The target was a bacteriocin immunity protein from Lactiplantibacillus.

Target sequence: MDEEAEYFFQLIDQAYAENLENQPSGYKKCLLKAATDLCNGKSVIKVATDIYLTCQKDCIVPMGLPPKNRMLHGFIHDKLKSLSQKELRNLNIGHGLIATHFTFGPFL

Starting minibinder sequence: QSTIERIIEFYGRTAARLLGRLIENLRLFARLPPGSPEQEKTGTNIKIISKVIRWYFEAGIEEEEAEEAAQ

Predicted structure:
Amino acid sequence: MDEEAEYFFQLIDQAYAENLENQPSGYKKCLLKAATDLCNGKSVIKVATDIYLTCQKDCIVPMGLPPKNRMLHGFIHDKLKSLSQKELRNLNIGHGLIATHFTFGPFL
Amino acid sequence: QSTIERIIEFYGRTAARLLGRLIENLRLFARLPPGSPEQEKTGTNIKIISKVIRWYFEAGIEEEEAEEAAQ
């Protein structure tokens, strides 16, 4: 596991430890899956994409998350924001989704 | 062991790979020179993988307790 993956794991670890009882039950399972995938060698970009898409699909509201979860999602948004439009299409991230994140990103 | 297998089946095939990763890191740790940078990195990987395995045990115990309470 490289240094970036270790940092991302630390963010997931801190987020997993917070009280998430007010979130859909699938969210904590999403974090567990993400940590597992990182340990199995899945790339940071792909795991960040998985969390992002799962949260959007399950209607998890990032602005209602505890502080460590907000830090995790800040990292995820920064990673995805740096991608080209071709890279975003290859990860199945729509152009409108990125624009929405620019609108909400400062408030995470 | 059967508890571990139940947790893996409940949380999917990706969790089974996690145990394989742990075993490989333990074998590598044993072969590496004590105190080498490579051994320290492998030790960090073992700690991380072990923590995630503990999360699976905790999640599985919670599911079993919920099922028993629902009887």

All structures and effects described here were predicted by computation, not measured, and real binding may differ.

## Trial 1: W55G

W55, on the binder's second helix, lay against target residues F9, D13, Y16, L32 and A35. The swap W55G was predicted to be severely damaging. The variant could not be placed reliably on the target. Glycine has no side chain to cover this largely nonpolar patch, and its flexibility may also have weakened the helix.

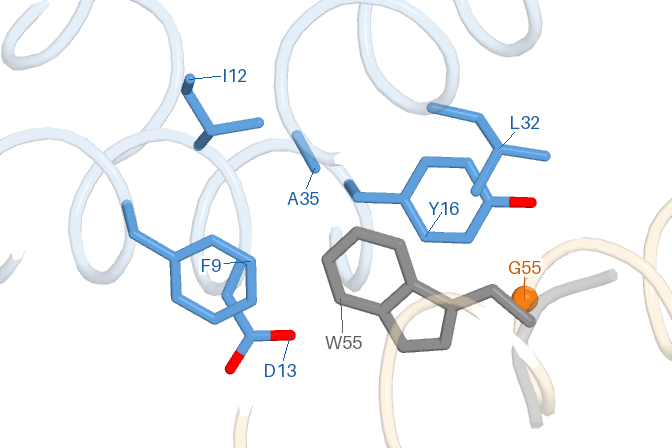
W55G, with the old residue in gray, the new one in orange and target residues F9, I12, D13, Y16, L32 and A35 in blue. Only one of the repeated predictions is pictured each time, with dashes for its possible hydrogen bonds; the text goes by what most predictions agree on, which may be fewer bonds.

## Trial 2: K41L

K41L replaced a second-helix lysine that formed a salt bridge with target E6 and a hydrogen bond to the backbone of target M1. Predicted affinity fell. Leucine only grazed those residues, and its inability to make either polar interaction was the likely cause. Elsewhere, binder T14 lost contact with target T36, and binder R21 lost its hydrogen bond to target N40.

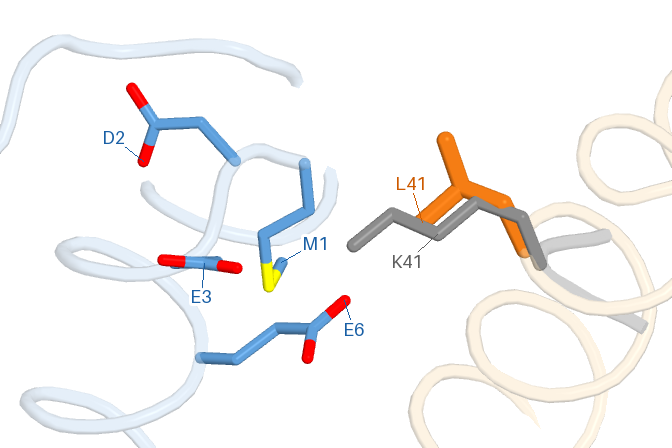
K41L beside target residues M1, D2, E3 and E6.

## Trial 3: L18Y

On the binder's first helix, L18 rested against target T36 and C39. With L18Y, predicted affinity fell steeply. No dependable bound structure emerged, so the new contacts were unknown, but a rigid aromatic ring may have been too bulky for the space.

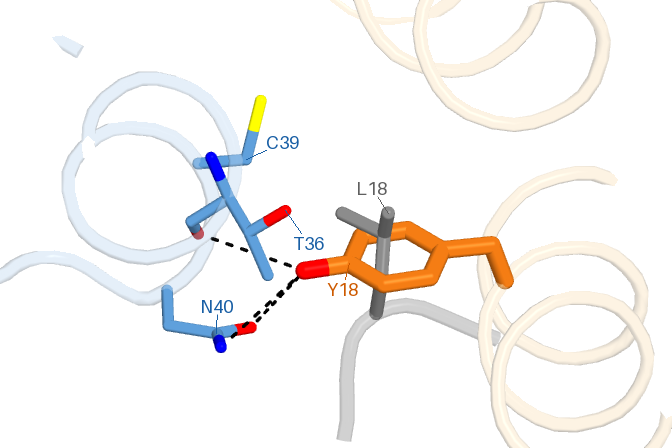
L18Y with target residues T36, C39 and N40.

## Trial 4: T14I

T14I altered a first-helix threonine that touched target T36. The swap was predicted to be tolerated, without clear benefit, and was not kept. Isoleucine scarcely reached T36, which suggested that the original contact contributed little.

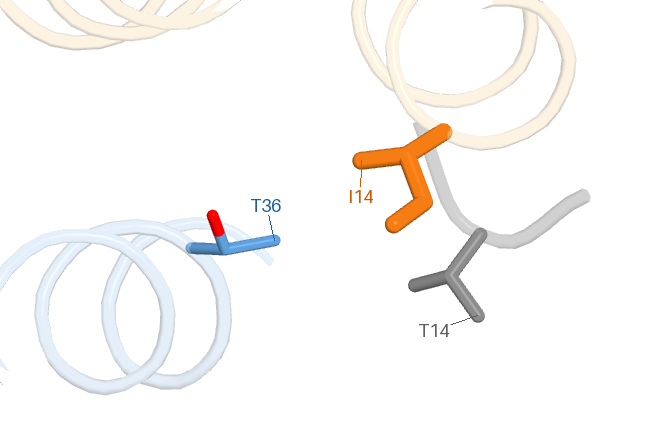
T14I near target T36, with the old binder laid onto the new pose.

## Trial 5: L18V

L18V shortened the binder side chain that met target T36 and C39. This was predicted to be damaging. Valine still touched T36 but no longer reached C39. Considered alongside tyrosine, it suggested that leucine suited this site by being long enough to span the gap without crowding it.

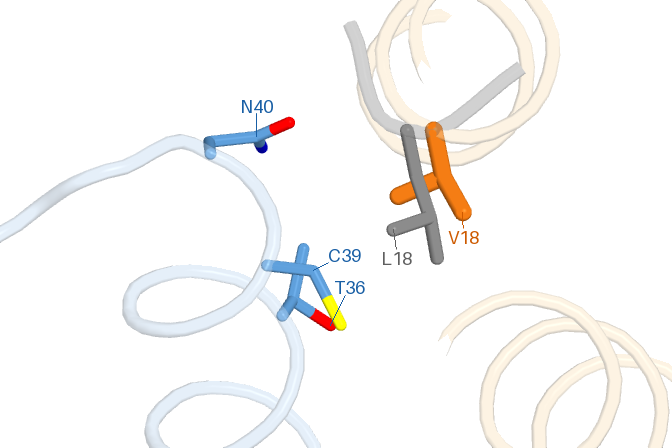
L18V facing target residues T36, C39 and N40.

## Trial 6: R21F

Binder R21, in the first helix, lay along target N40 and donated a hydrogen bond to its backbone. Predicted affinity fell with R21F. The ring stayed against N40 without the hydrogen bond, while binder K41 settled against target M1 and binder T14 parted from target T36. A hydrophobic ring was probably a poor partner for this polar spot.

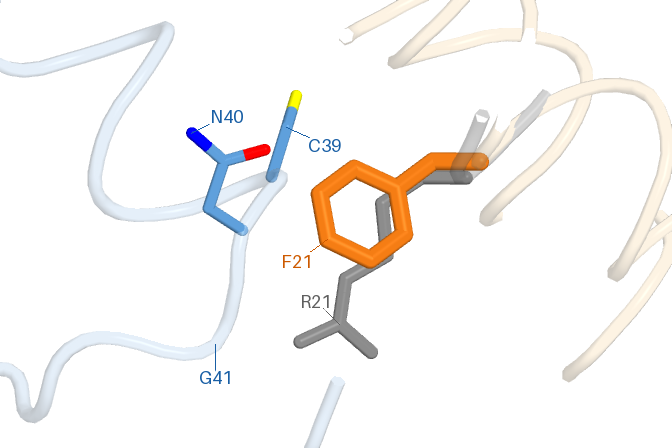
R21F next to target residues C39, N40 and G41.

## Trial 7: K51L

K51L replaced a second-helix lysine that leaned on target F9 and D13 and formed a salt bridge with the latter. The swap was predicted to be highly damaging. No credible binding arrangement was found. Leucine offers nonpolar surface, as the stem of lysine does, but cannot pair with aspartate, so the missing charge was a plausible cause.

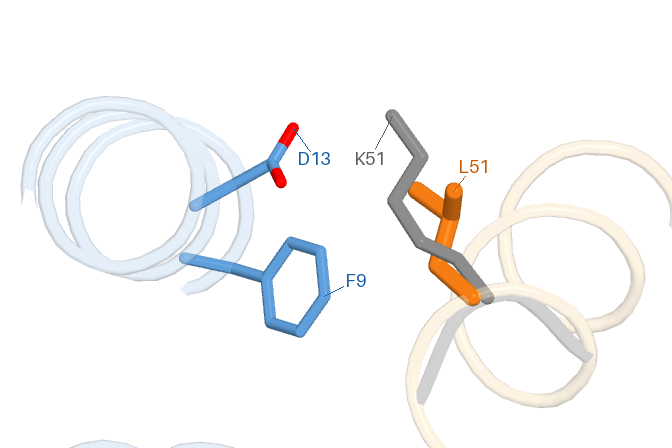
K51L with target residues F9 and D13.

## Trial 8: K51E

K51E reversed the charge of the same lysine, beside target F9 and D13. Predicted affinity again fell sharply, and the starting sequence remained the best design so far. The variant's position on the target was uncertain, though glutamate would be expected to repel D13. The poor showing of both a neutral and an acidic replacement pointed to a need for positive charge here.

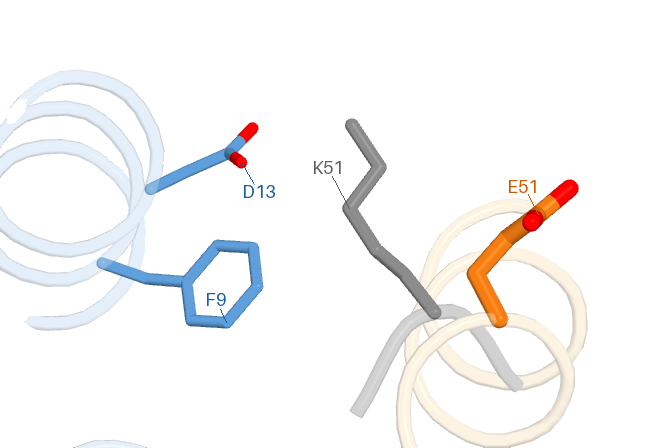
K51E near target F9 and D13, with the variant laid onto the earlier design's pose.

## Trial 9: T44R

T44, on the binder's second helix, made only glancing contact with target E6. T44R was predicted to be advantageous, and the variant became the best design so far. Arginine formed a salt bridge with E6. Its length and positive charge probably let it engage an acidic group that the short, neutral threonine had left largely unused.

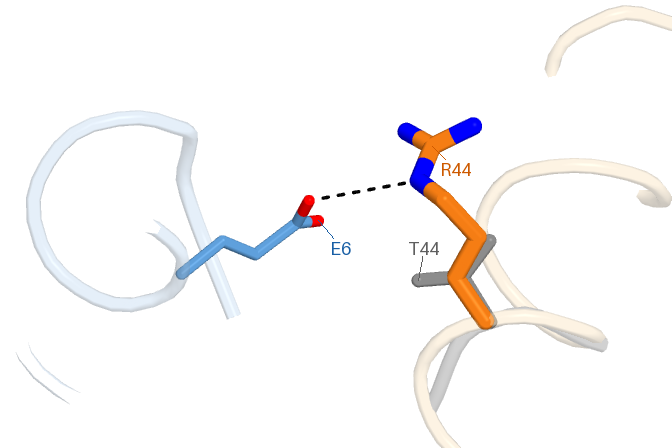
T44R opposite target residue E6.

## Trial 10: L19I

In the design now carrying R44, L19I changed a first-helix residue that had no consistent contact with the target. Predicted affinity was essentially unchanged, and leucine was retained. Isoleucine also stayed off the interface, where an exchange between similar hydrophobic side chains presumably mattered little.

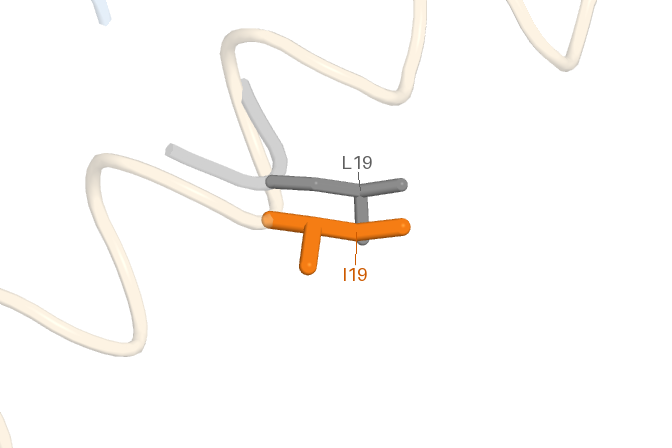
L19I, with no target residue close enough to be drawn.

## Trial 11: W55Y

W55Y put a smaller aromatic residue in place of the tryptophan covering target F9, D13, Y16, L32 and A35. It was predicted to be damaging. Tyrosine made a hydrogen bond to D13 and stayed against Y16 and L32, but gave up F9 and A35. The new bond apparently did not repay the lost nonpolar contact, and, as with glycine, the breadth of tryptophan seemed to be what was missing.

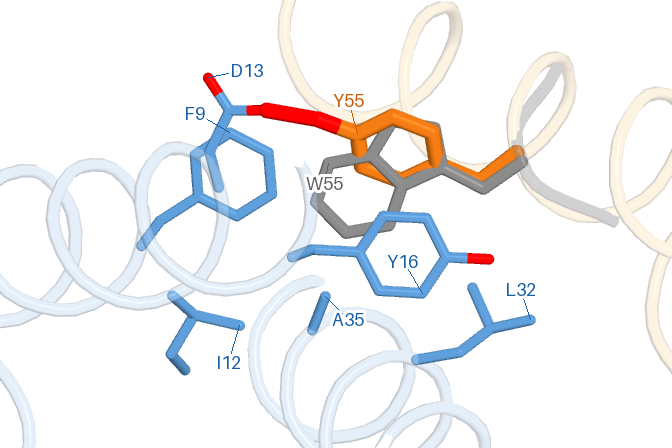
W55Y among target residues F9, I12, D13, Y16, L32 and A35.

## Trial 12: I48L

The binder's second-helix I48 nestled against target M1 and F9. When I48L exchanged it for its isomer, predicted affinity fell. Leucine touched the same residues, but binder L18 lost contact with target C39, and binder W55 with target F9. Moving the side chain's branch point may have shifted how the binder sat, showing how a conservative swap can act beyond its immediate neighbours.

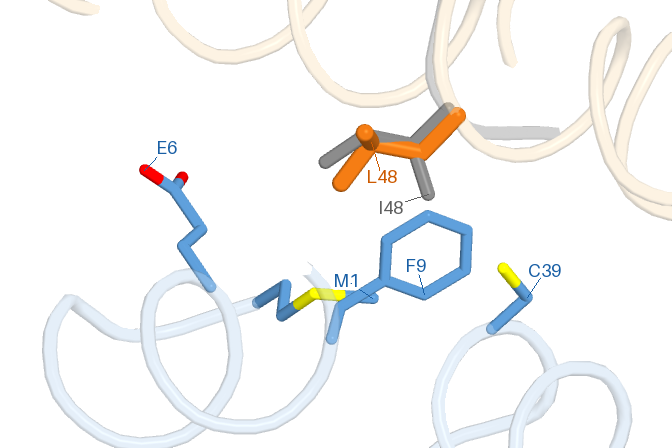
I48L with target residues M1, E6, F9 and C39.

## Trial 13: E64V

E64V replaced a glutamate, late in the second helix, that made no lasting contact with the target. Predicted affinity rose markedly, and the swap joined T44R in the best design so far. Valine did not engage the target either. Binder V52 gained target C39 and lost target T36, while binder L18 lost C39. These shifts did not explain so large a gain. One possibility was that removing a negative charge eased repulsion from the target's acidic residues.

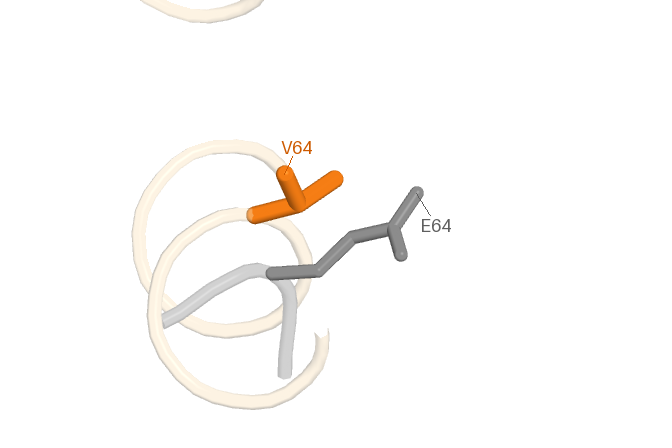
E64V, with no target residue near enough to be shown.

## Trial 14: R21K

In this design, binder R21 lay against target N40 and made hydrogen bonds to the backbones of target C39 and N40. R21K was predicted to be tolerated, with no real advantage, and was not carried forward. Lysine kept the N40 contact without the hydrogen bonds. Those bonds therefore seemed dispensable, and the earlier cost of phenylalanine more likely reflected lost charge or flexibility.

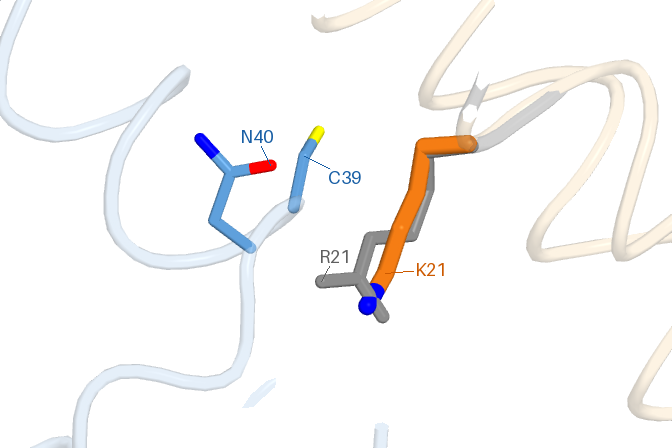
R21K beside target residues C39 and N40.

## Trial 15: Y56V

Y56, on the binder's second helix, touched target L32 and T36 and made a hydrogen bond to T36. With Y56V, predicted affinity rose, and the swap became part of the best design so far. Valine only brushed L32 and T36, but binder V52 regained its contact with T36. The smaller side chain may have let the helix settle more comfortably, although the contacts alone did not establish why.

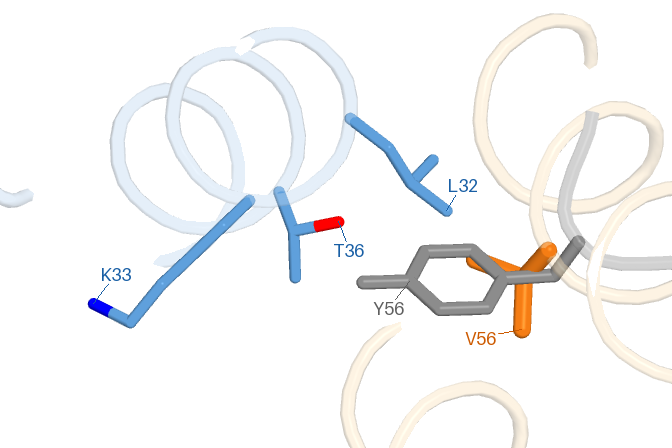
Y56V with target residues L32, K33 and T36.

## Trial 16: R21K alongside V56

R21K was tried again with V56 present, where the arginine touched target N40 and made a hydrogen bond to its backbone. Predicted affinity held about level, so arginine stayed. Lysine again preserved the contact but not the bond, supporting the inference that either long, positively charged side chain could serve.

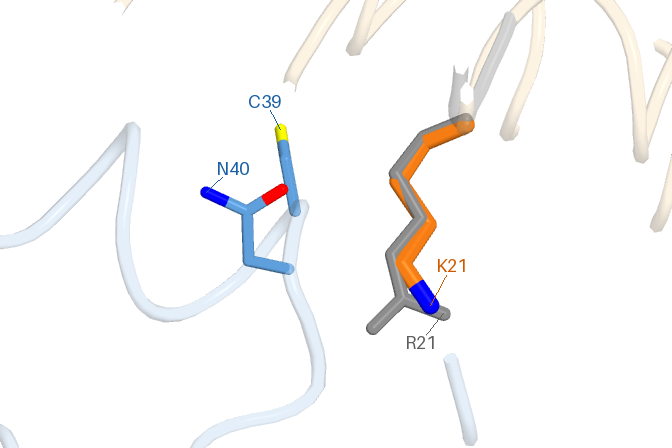
R21K near target residues C39 and N40.

## What the predictions favored

The best design overall carried T44R, Y56V and E64V. It had a confidently modelled interface and a predicted affinity far above that of the start.

Final sequence: QSTIERIIEFYGRTAARLLGRLIENLRLFARLPPGSPEQEKTGRNIKIISKVIRWVFEAGIEEVEAEEAAQ

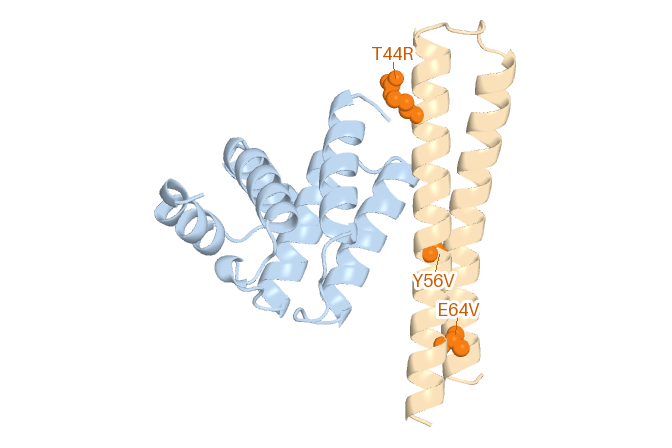
The whole final complex, with the target in pale blue, the binder in pale orange and the side chains that differ from the start as orange spheres.

The predictions favored a closely fitted hydrophobic centre. Binder W55 covered target F9, D13, Y16, L32 and A35, binder I48 met target M1 and F9, and binder L18 spanned target T36 and C39. These sites preferred, respectively, a broad aromatic ring, the particular branching of isoleucine and a leucine-sized chain. Binder I49 and V52 completed the surface around target C39, though neither was varied.

Around this centre, positive charge was favored, with binder K51 paired to target D13, binder R44 paired to target E6, and arginine or lysine at binder position 21 beside target N40. In the final model, binder R17 also touched N40 and binder E63 formed a salt bridge with target K29, but their contributions were untested. Valine was preferred to the original residues at binder positions 56 and 64 despite little or no direct contact.

The changes to avoid, by these predictions, were shrinking binder W55, making L18 bulkier or shorter, exchanging I48 for leucine, removing or reversing the charge of K51, and putting hydrophobic residues in place of R21 or K41.